# A nanobody against prophage pi2 protein 38

The target is prophage pi2 protein 38 from Allobaculum stercoricanis: MTKDRLDKVLQAFDYPCAWGLFKTPQVPPYVIYDNGNSRNVYSDERILKTIDSFEIELYHNDYAERLKFENYLTQSGIIWQRFVSDTYISSEDVFQSIYEVVR

The starting nanobody, numbered sequentially along its chain: QVQLQESGGGLVQAGGSLRLSCAASGQTLSDYSTGWFRQAPGKEREFVALIRKITGSTYYADSVQGRFTISRDNAETTVYLQMNSLKPEDTAVYYCAAFEGGNFGSPDAVDYWGQGTQVTVSS

Predicted starting complex, target first:
């Protein structure tokens, strides 16, 4: 997965999206994405491989908005894993779900 | 609940440099995206810089891009703002801010504020 390809997929969807941050406040639902974690695979204390990812943060009002987004990712051929589900953010009165997409 | 305390402000001549620190207590900053805002007299607080919680990716206001650098220590207890090539327009109270949510450019979305540190840039 390349950044250019992910940009095109997310920018074509119905929800506002931004790499890193929005410059103006957004009303949910909205999407922020960024570089994700990297993991090293070791053998005998040597790095065999580094696995890079993207992180996608969905801010949503309800389950239907999350489901719509997840269905869109799947239909777009994105292999995703949600590792944070529906964390409530009181300051914005919104739920957060966070996904990993391997590069 | 995290508590934030800024330090490192002061008076500096234009073209000079300062480094601000934001120390966290109560817990580390690992669960927060952290950043800096500033407020000049008679103006609203404005976004300056952000460091993202997981990857440490950094983002800057256009007015400081290339001059300021945000960073975080390895223990994730202190966030720094290195300010180079300072201009009189950079004069403001600088606030450390921590976010649980995604509206990082908005002072209204800040979950925790520091007390502020004054930066004054003389011409």
């Amino acid at each position: 997965m390349t950044k250019d390809r992910l940009d095109k997929v997310l920018q074509a969807f119905d929800y506002p999206c931004a790499w890193g941050l929005f410059k103006t406040p957004q009303v949910p639902p909205y999407v922020i994405y960024d570089n994700g974690n990297s993991r090293n695979v070791y053998s005998d204390e040597r790095i065999l491989k580094t696995i890079d990812s993207f992180e996608i943060e969905l801010y949503h009002n309800d389950y239907a908005e999350r489901l719509k987004f997840e269905n869109y990712l799947t239909q777009s051929g994105i292999i995703w894993q949600r590792f944070v589900s529906d964390t409530y953010i009181s300051s914005e009165d919104v739920f957060q779900s966070i996904y990993e997409v391997v590069r | 609940q995290v508590q934030l305390q800024e330090s490192g402000g002061g008076l500096v001549q234009a073209g000079g440099s300062l480094r601000l620190s934001c120390a966290a207590s109560g817990q580390t900053l690992s669960d927060y995206s952290t950043g800096w805002f500033r407020q000049a007299p008679g103006k609203e607080r404005e976004f300056v810089a952000l460091i993202r919680k997981i990857t440490g990716s950094t983002y800057y206001a256009d007015s400081v891009q290339g001059r300021f650098t945000i960073s975080r220590d390895n223990a994730e207890t202190t966030v720094y703002l290195q300010m180079n090539s300072l201009k009189p327009e950079d004069t403001a109270v600088y606030y450390c801010a921590a976010f649980e949510g995604g509206n990082f450019g908005s002072p209204d979305a800040v979950d925790y504020w520091g007390q502020g540190t004054q930066v004054t840039v003389s011409s």

The structures and binding effects here may be plausible, but all are computed, not measured.

## CDR2 and the middle of CDR3

Trial 1. What does Y59->L + G102->R + N103->L do to the nanobody?

Prediction: It ranks lower than the starting design and cannot be placed reliably on the target. Originally, binder Y59 rests on target G20 and L21 and hydrogen-bonds to D34. Binder N103 hydrogen-bonds to target Y30, E92 and the Q26 backbone, while binder G102 reaches E92 through its backbone. Leucine side chains cannot form such bonds, and arginine may crowd the glycine's spot.

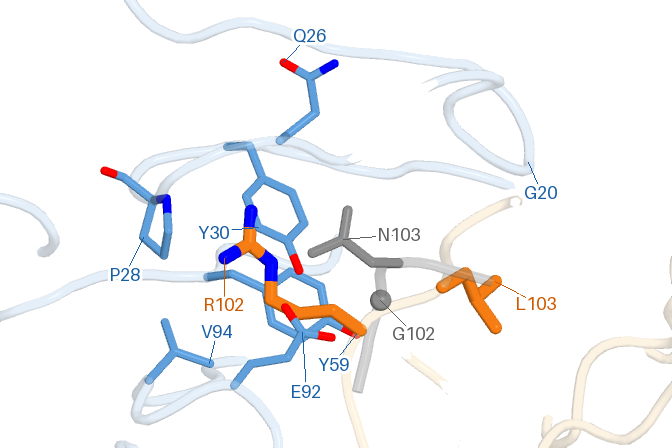
N103->L and G102->R laid onto the earlier pose near target Q26, Y30 and E92, with old side chains gray, new ones orange and target residues blue. Throughout, dashed lines are the polar contacts of just the one model drawn; only those that persist from model to model count as bonds in the text.

Trial 2. How does T55->L + G101->D fare?

Prediction: The pair is expected to hurt, and its pose is uncertain. Binder T55 starts against target N35 and G36, and binder G101 grazes target Y59, I89 and E92. An aspartate near that glutamate could be repelled, though the larger leucine might also be responsible.

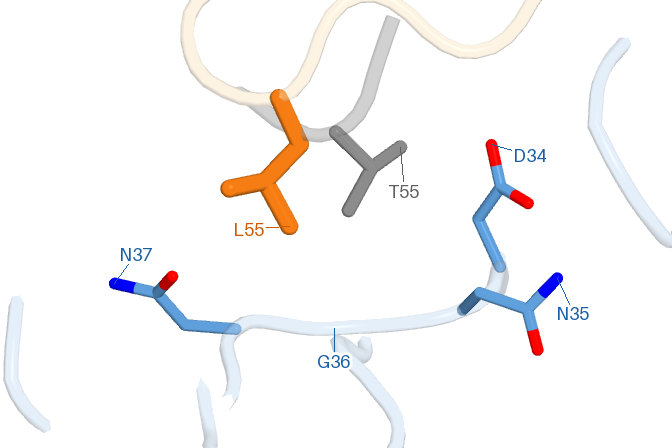
T55->L beside target D34, N35, G36 and N37.

Trial 3. What about S57->N + G102->I + G105->T?

Prediction: This variant is inferior by the score, with no dependable pose. Binder S57 originally hydrogen-bonds to target D34, and binder G105 has no lasting contact. Replacing two glycines with branched residues may keep CDR3 from bending to bring its backbone to target E92.

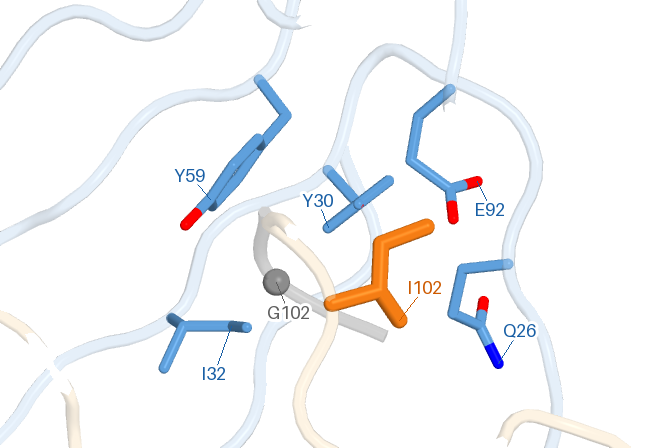
G102->I near target Y30, I32 and E92.

Trial 4. Where does N103->Y + F104->I land?

Prediction: It ranks lower, and its placement is unresolved. Tyrosine is probably too long to reproduce the asparagine's hydrogen bonds, and isoleucine changes the shape that binder F104 presents to the hydrophobic target residues L21 and I32.

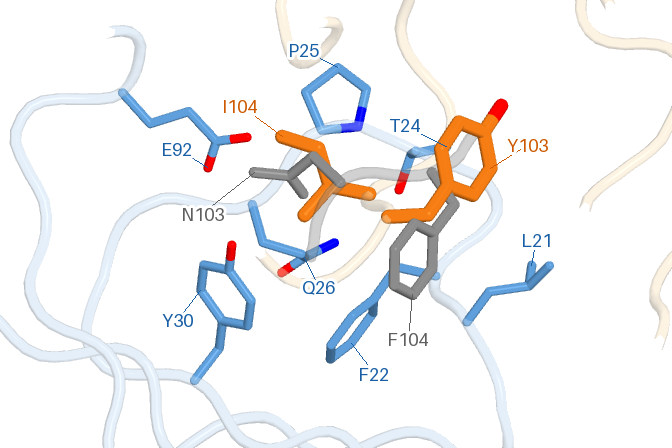
N103->Y and F104->I near target L21, P25, Y30 and E92.

Trial 5. What follows from Y59->R + N103->D?

Prediction: These substitutions are expected to hurt, and no trustworthy pose emerges. Aspartate keeps the asparagine's shape but trades a hydrogen-bond donor for a negative charge, probably a poor match for target E92. Arginine also removes the ring lying on target G20 and L21.

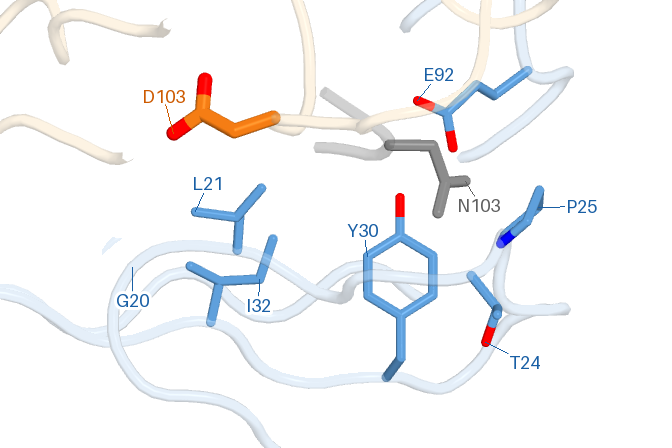
N103->D laid onto the earlier pose near target P25, Y30 and E92.

Trial 6. How does I54->Y + T55->V + E100->K compare?

Prediction: It ranks higher and becomes the best design so far. Binder I54 only brushes target N37 and E55, whereas the tyrosine settles against target I98. Binder V55 keeps the threonine's contact with target G36, and binder K100 lies on target I89 as the glutamate did. The new packing may help, as may removing a negative charge near an acidic surface, but their shares are unknown.

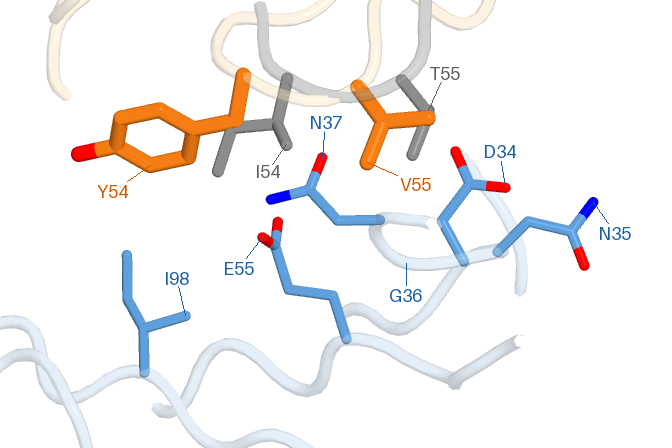
T55->V and I54->Y near target G36, E55 and I98.

## The loops around target L21, P25 and D34

Trial 7. What is the effect of D31->T + V55->S + N103->Y?

Prediction: It ranks far lower than the best design so far and lacks a reliable pose. Binder D31, in CDR1, has no stable contact to lose, and serine offers target G36 less surface than valine. Disrupting binder N103's hydrogen bonds seems the likeliest cause.

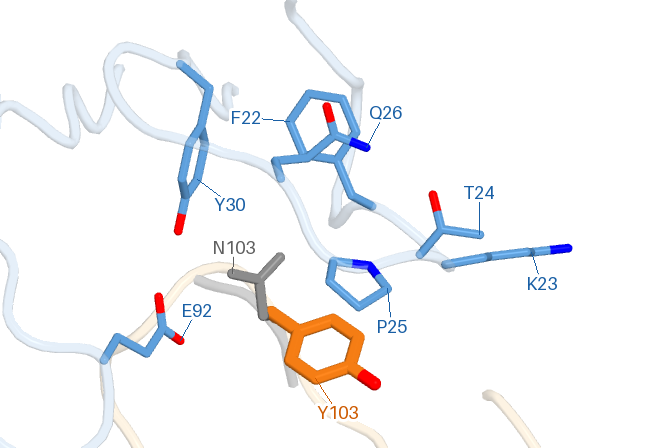
N103->Y near target P25, Q26, Y30 and E92.

Trial 8. What happens with Y54->F + S57->L + F104->Q?

Prediction: It ranks about level, so the best design so far stands. Binder position 54 shifts from target I98 to E55. Binder L57 exchanges the serine's hydrogen bond for packing against target D34 and N35, while binder Q104 lets go of target L21 and I32. Gains may offset losses, or these contacts may matter less than they appear to.

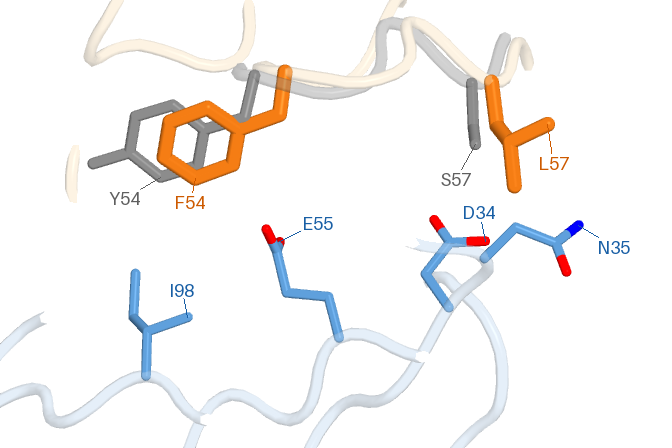
S57->L and Y54->F near target D34, N35, E55 and I98.

Trial 9. How about G102->V + F104->G?

Prediction: The variant is far inferior by the score, and its position on the target is unclear. Binder G102's backbone bonds to target Y30 and E92 in the best design so far, an approach that valine could obstruct. Glycine at binder position 104 also leaves no side chain to cover target L21 and I32.

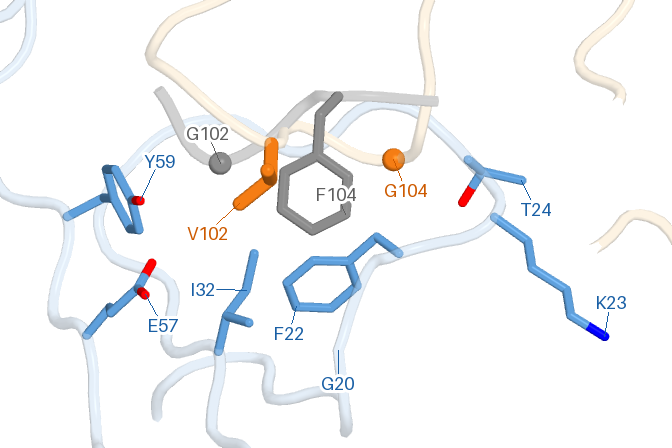
G102->V and F104->G near target G20, I32 and Y59.

Trial 10. What does N103->D + S106->V bring?

Prediction: It is expected to hurt greatly, again without a credible pose. Binder S106 only skims target P25, so suspicion falls mainly on the aspartate, which would put a negative charge beside target E92.

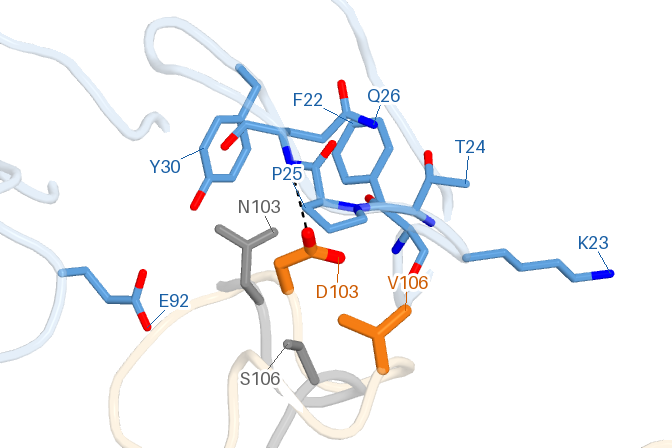
N103->D and S106->V near target P25, Q26 and E92.

Trial 11. Where does S57->A + D111->Y rank?

Prediction: It ranks lower. Alanine lacks the hydroxyl with which binder S57 bonds to target D34. Late in CDR3, binder Y111 hydrogen-bonds to target S90 where the aspartate bonded to S91, and binder A109's backbone picks up S91. The lost serine bond may contribute, although trial 8 gives it up without an overall cost.

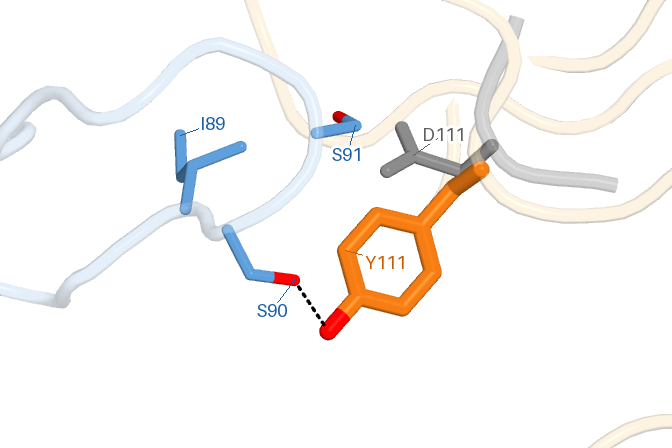
D111->Y beside target I89, S90 and S91.

Trial 12. What comes of Y54->N + S57->T + Y59->K?

Prediction: It is about equal by the score and is not carried forward. Binder N54 trades packing on target I98 for a hydrogen bond to E55. Binder T57 and K59 both lose their predecessors' bonds to target D34, although the lysine's long chain still lies on target L21. The new bond may compensate.

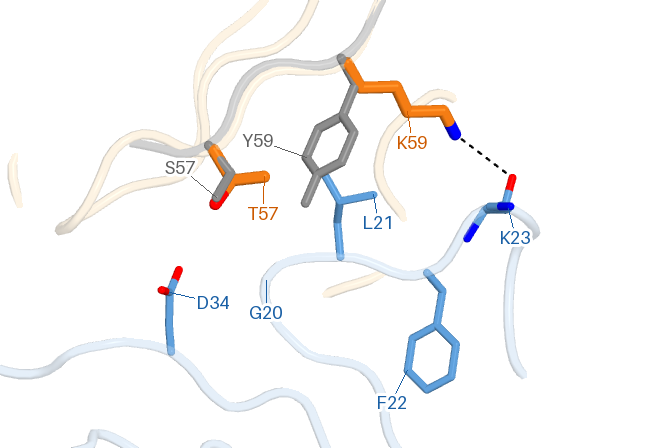
Y59->K and S57->T near target G20, L21 and D34, with the old binder laid onto the new pose.

## CDR3 against target P25 and S91

Trial 13. How does D108->E + A109->G perform?

Prediction: The pair is expected to help, and this becomes the best design so far. Binder D108 has no persistent contact, but glutamate, one carbon longer, packs against target P25. Glycine gives up binder A109's faint touch on target S91 and E92. Extra reach and a more flexible backbone are both plausible explanations.

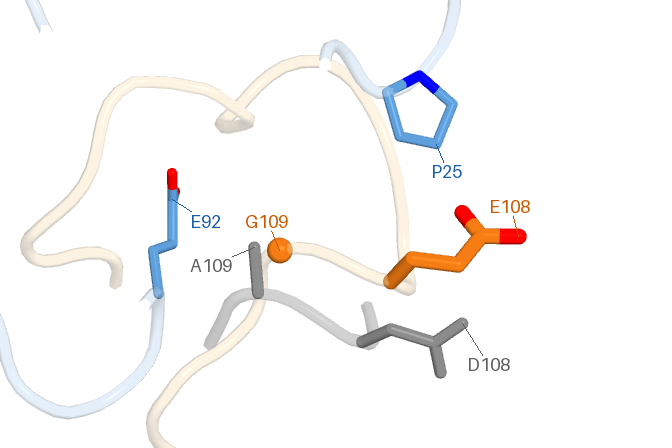
A109->G and D108->E near target P25 and E92.

Trial 14. What changes with K100->S + D111->Y?

Prediction: The variant is superior by the score and takes over as the best design so far. Binder K100 by now hardly meets target I89, whereas serine hydrogen-bonds to target S91. Binder Y111 packs against S91 in place of the aspartate's bond, so this target serine gets both a polar partner and a ring. That pairing may outweigh the loss of binder V55's packing on target G36 and binder S106's on target P25.

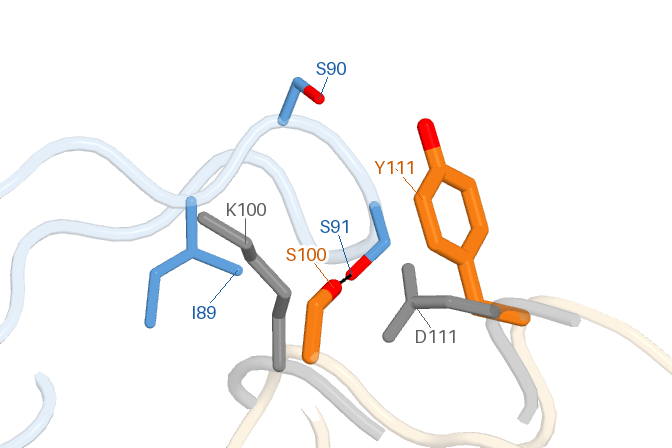
K100->S and D111->Y beside target I89, S90 and S91.

Trial 15. What results from S106->Y + Y111->D?

Prediction: It ranks far lower. Binder Y106 turns a glancing contact into packing on target K23, T24 and P25, with hydrogen bonds to the backbone of F22, K23 and T24. CDR2 also gains contacts with target G36, Q96 and I98. However, binder E108 leaves target P25, and binder D111 replaces the ring on target S91 with a hydrogen bond. The added contacts evidently do not compensate.

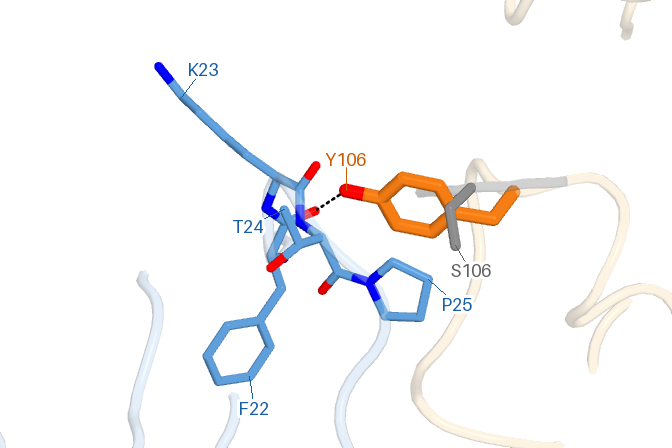
S106->Y beside target F22, K23, T24 and P25.

Trial 16. How does V110->Y + Y111->D measure up?

Prediction: It is far inferior by the score. Neither valine nor tyrosine at binder position 110 holds a contact. Binder D111 bonds to target S91, but binder S100 stops doing so, and binder E108 comes off target P25. These losses may explain the drop, despite a bond gained between binder R52 and the target G20 backbone.

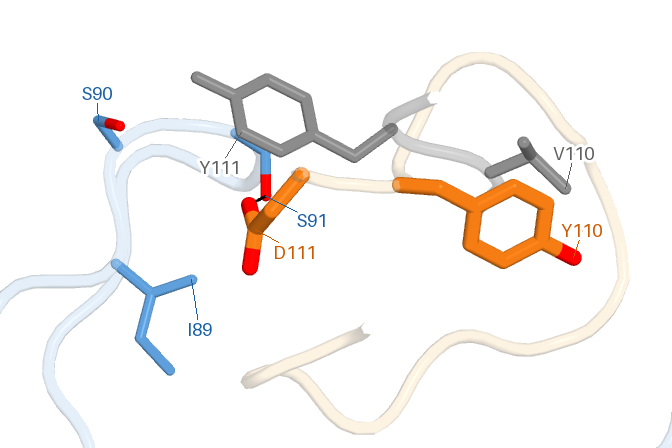
Y111->D and V110->Y near target I89, S90 and S91.

Trial 17. What about S100->K + S106->Y?

Prediction: Together they are expected to hurt considerably. Lysine forfeits the bond to target S91 and only grazes target Y59, I89 and Q96. Binder Y106 again engages target F22 through P25, and binder R52 bonds to the target G20 backbone. Binder E108 loses target P25, possibly because the tyrosine competes for it.

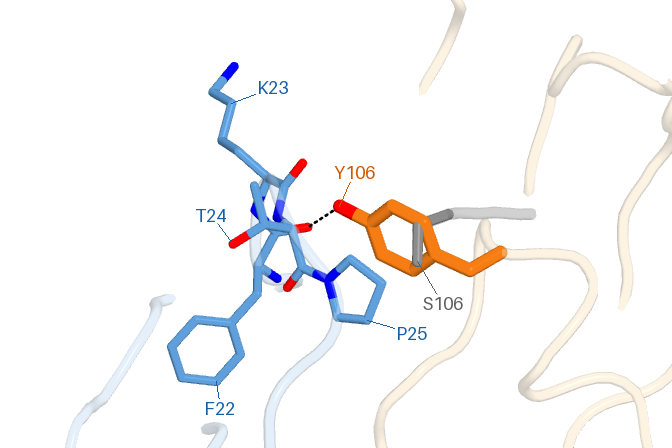
S106->Y near target F22, K23, T24 and P25.

Trial 18. Where does Y54->I + S100->K + S106->Y stand?

Prediction: It ranks lower, though less severely than trial 17, which differs only at position 54. Binder K100 and Y106 behave as before, and binder E108 is again off target P25. Binder Y54 has no stable contact in the best design so far, while isoleucine brushes target N37 and E55. Binder V55 regains target G36 and binder Y111 bonds to target S90, which may soften the loss.

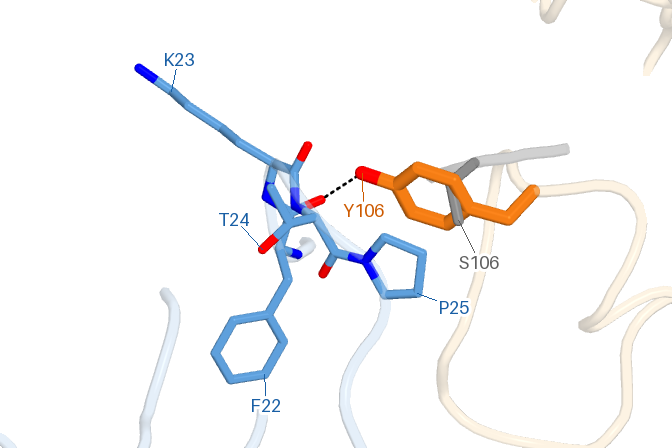
S106->Y alongside target F22 through P25.

Trial 19. What does Y54->I + V55->T + Y111->D do?

Prediction: It ranks lower. The two CDR2 residues make only light contacts, binder I54 around target E55 and I98, and binder T55 around target D34 and N35. Binder D111 once more swaps packing on target S91 for a hydrogen bond, a trade shared with trials 15 and 16 that may account for the decline.

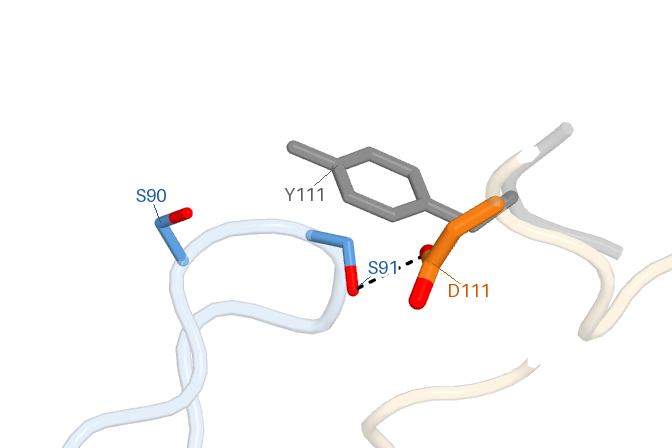
Y111->D beside target S90 and S91.

## The whole interface

The best design overall comes from trial 14. It carries I54->Y + T55->V + E100->S + D108->E + A109->G + D111->Y and ranks far higher than the start, with moderate confidence in its predicted interface.

Its sequence is: QVQLQESGGGLVQAGGSLRLSCAASGQTLSDYSTGWFRQAPGKEREFVALIRKYVGSTYYADSVQGRFTISRDNAETTVYLQMNSLKPEDTAVYYCAAFSGGNFGSPEGVYYWGQGTQVTVSS

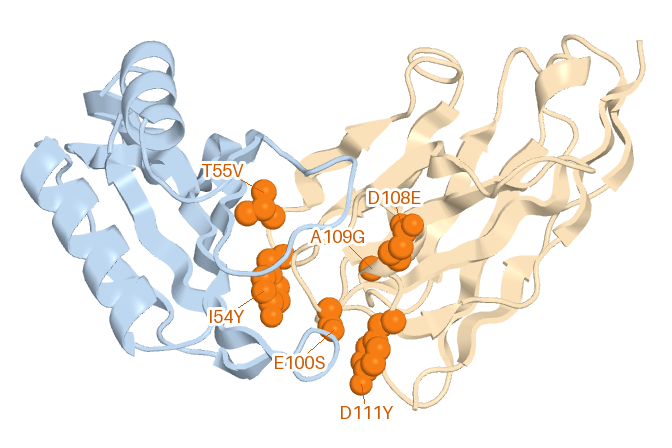
The final complex, with the target pale blue, the binder pale orange and side chains that differ from the start as orange spheres.

The predictions favor keeping glycine at binder position 102 and asparagine at 103. Glycine brings its backbone to target Y30 and E92, while asparagine packs on target P25 and bonds to Q26 and E92. Every variant altering either ranks lower and loses a reliable pose, though always alongside other substitutions. Avoid bulk at 102, and acidic or large hydrophobic side chains at 103.

Around this core, the predictions favor a small hydrogen-bonding serine at binder position 100 together with tyrosine at 111, both meeting target S91, and glutamate at 108 reaching target P25, with glycine at 109. Avoid returning to lysine at 100 or aspartate at 111 in this setting. Tyrosine at 106 adds contacts but appears only in lower-ranking variants.

Elsewhere, binder F47, Y59 and F104 cover target L21 with aromatic rings, and binder R52 forms a salt bridge with target E57. F47 and R52 are untested, while K59 and Q104 each appear in a variant that ranks level, so those two rings look replaceable. Binder positions 54, 55 and 57 show no firm preference, leaving CDR3's fit against target P25, Y30, S91 and E92 as the feature the predictions most consistently favor.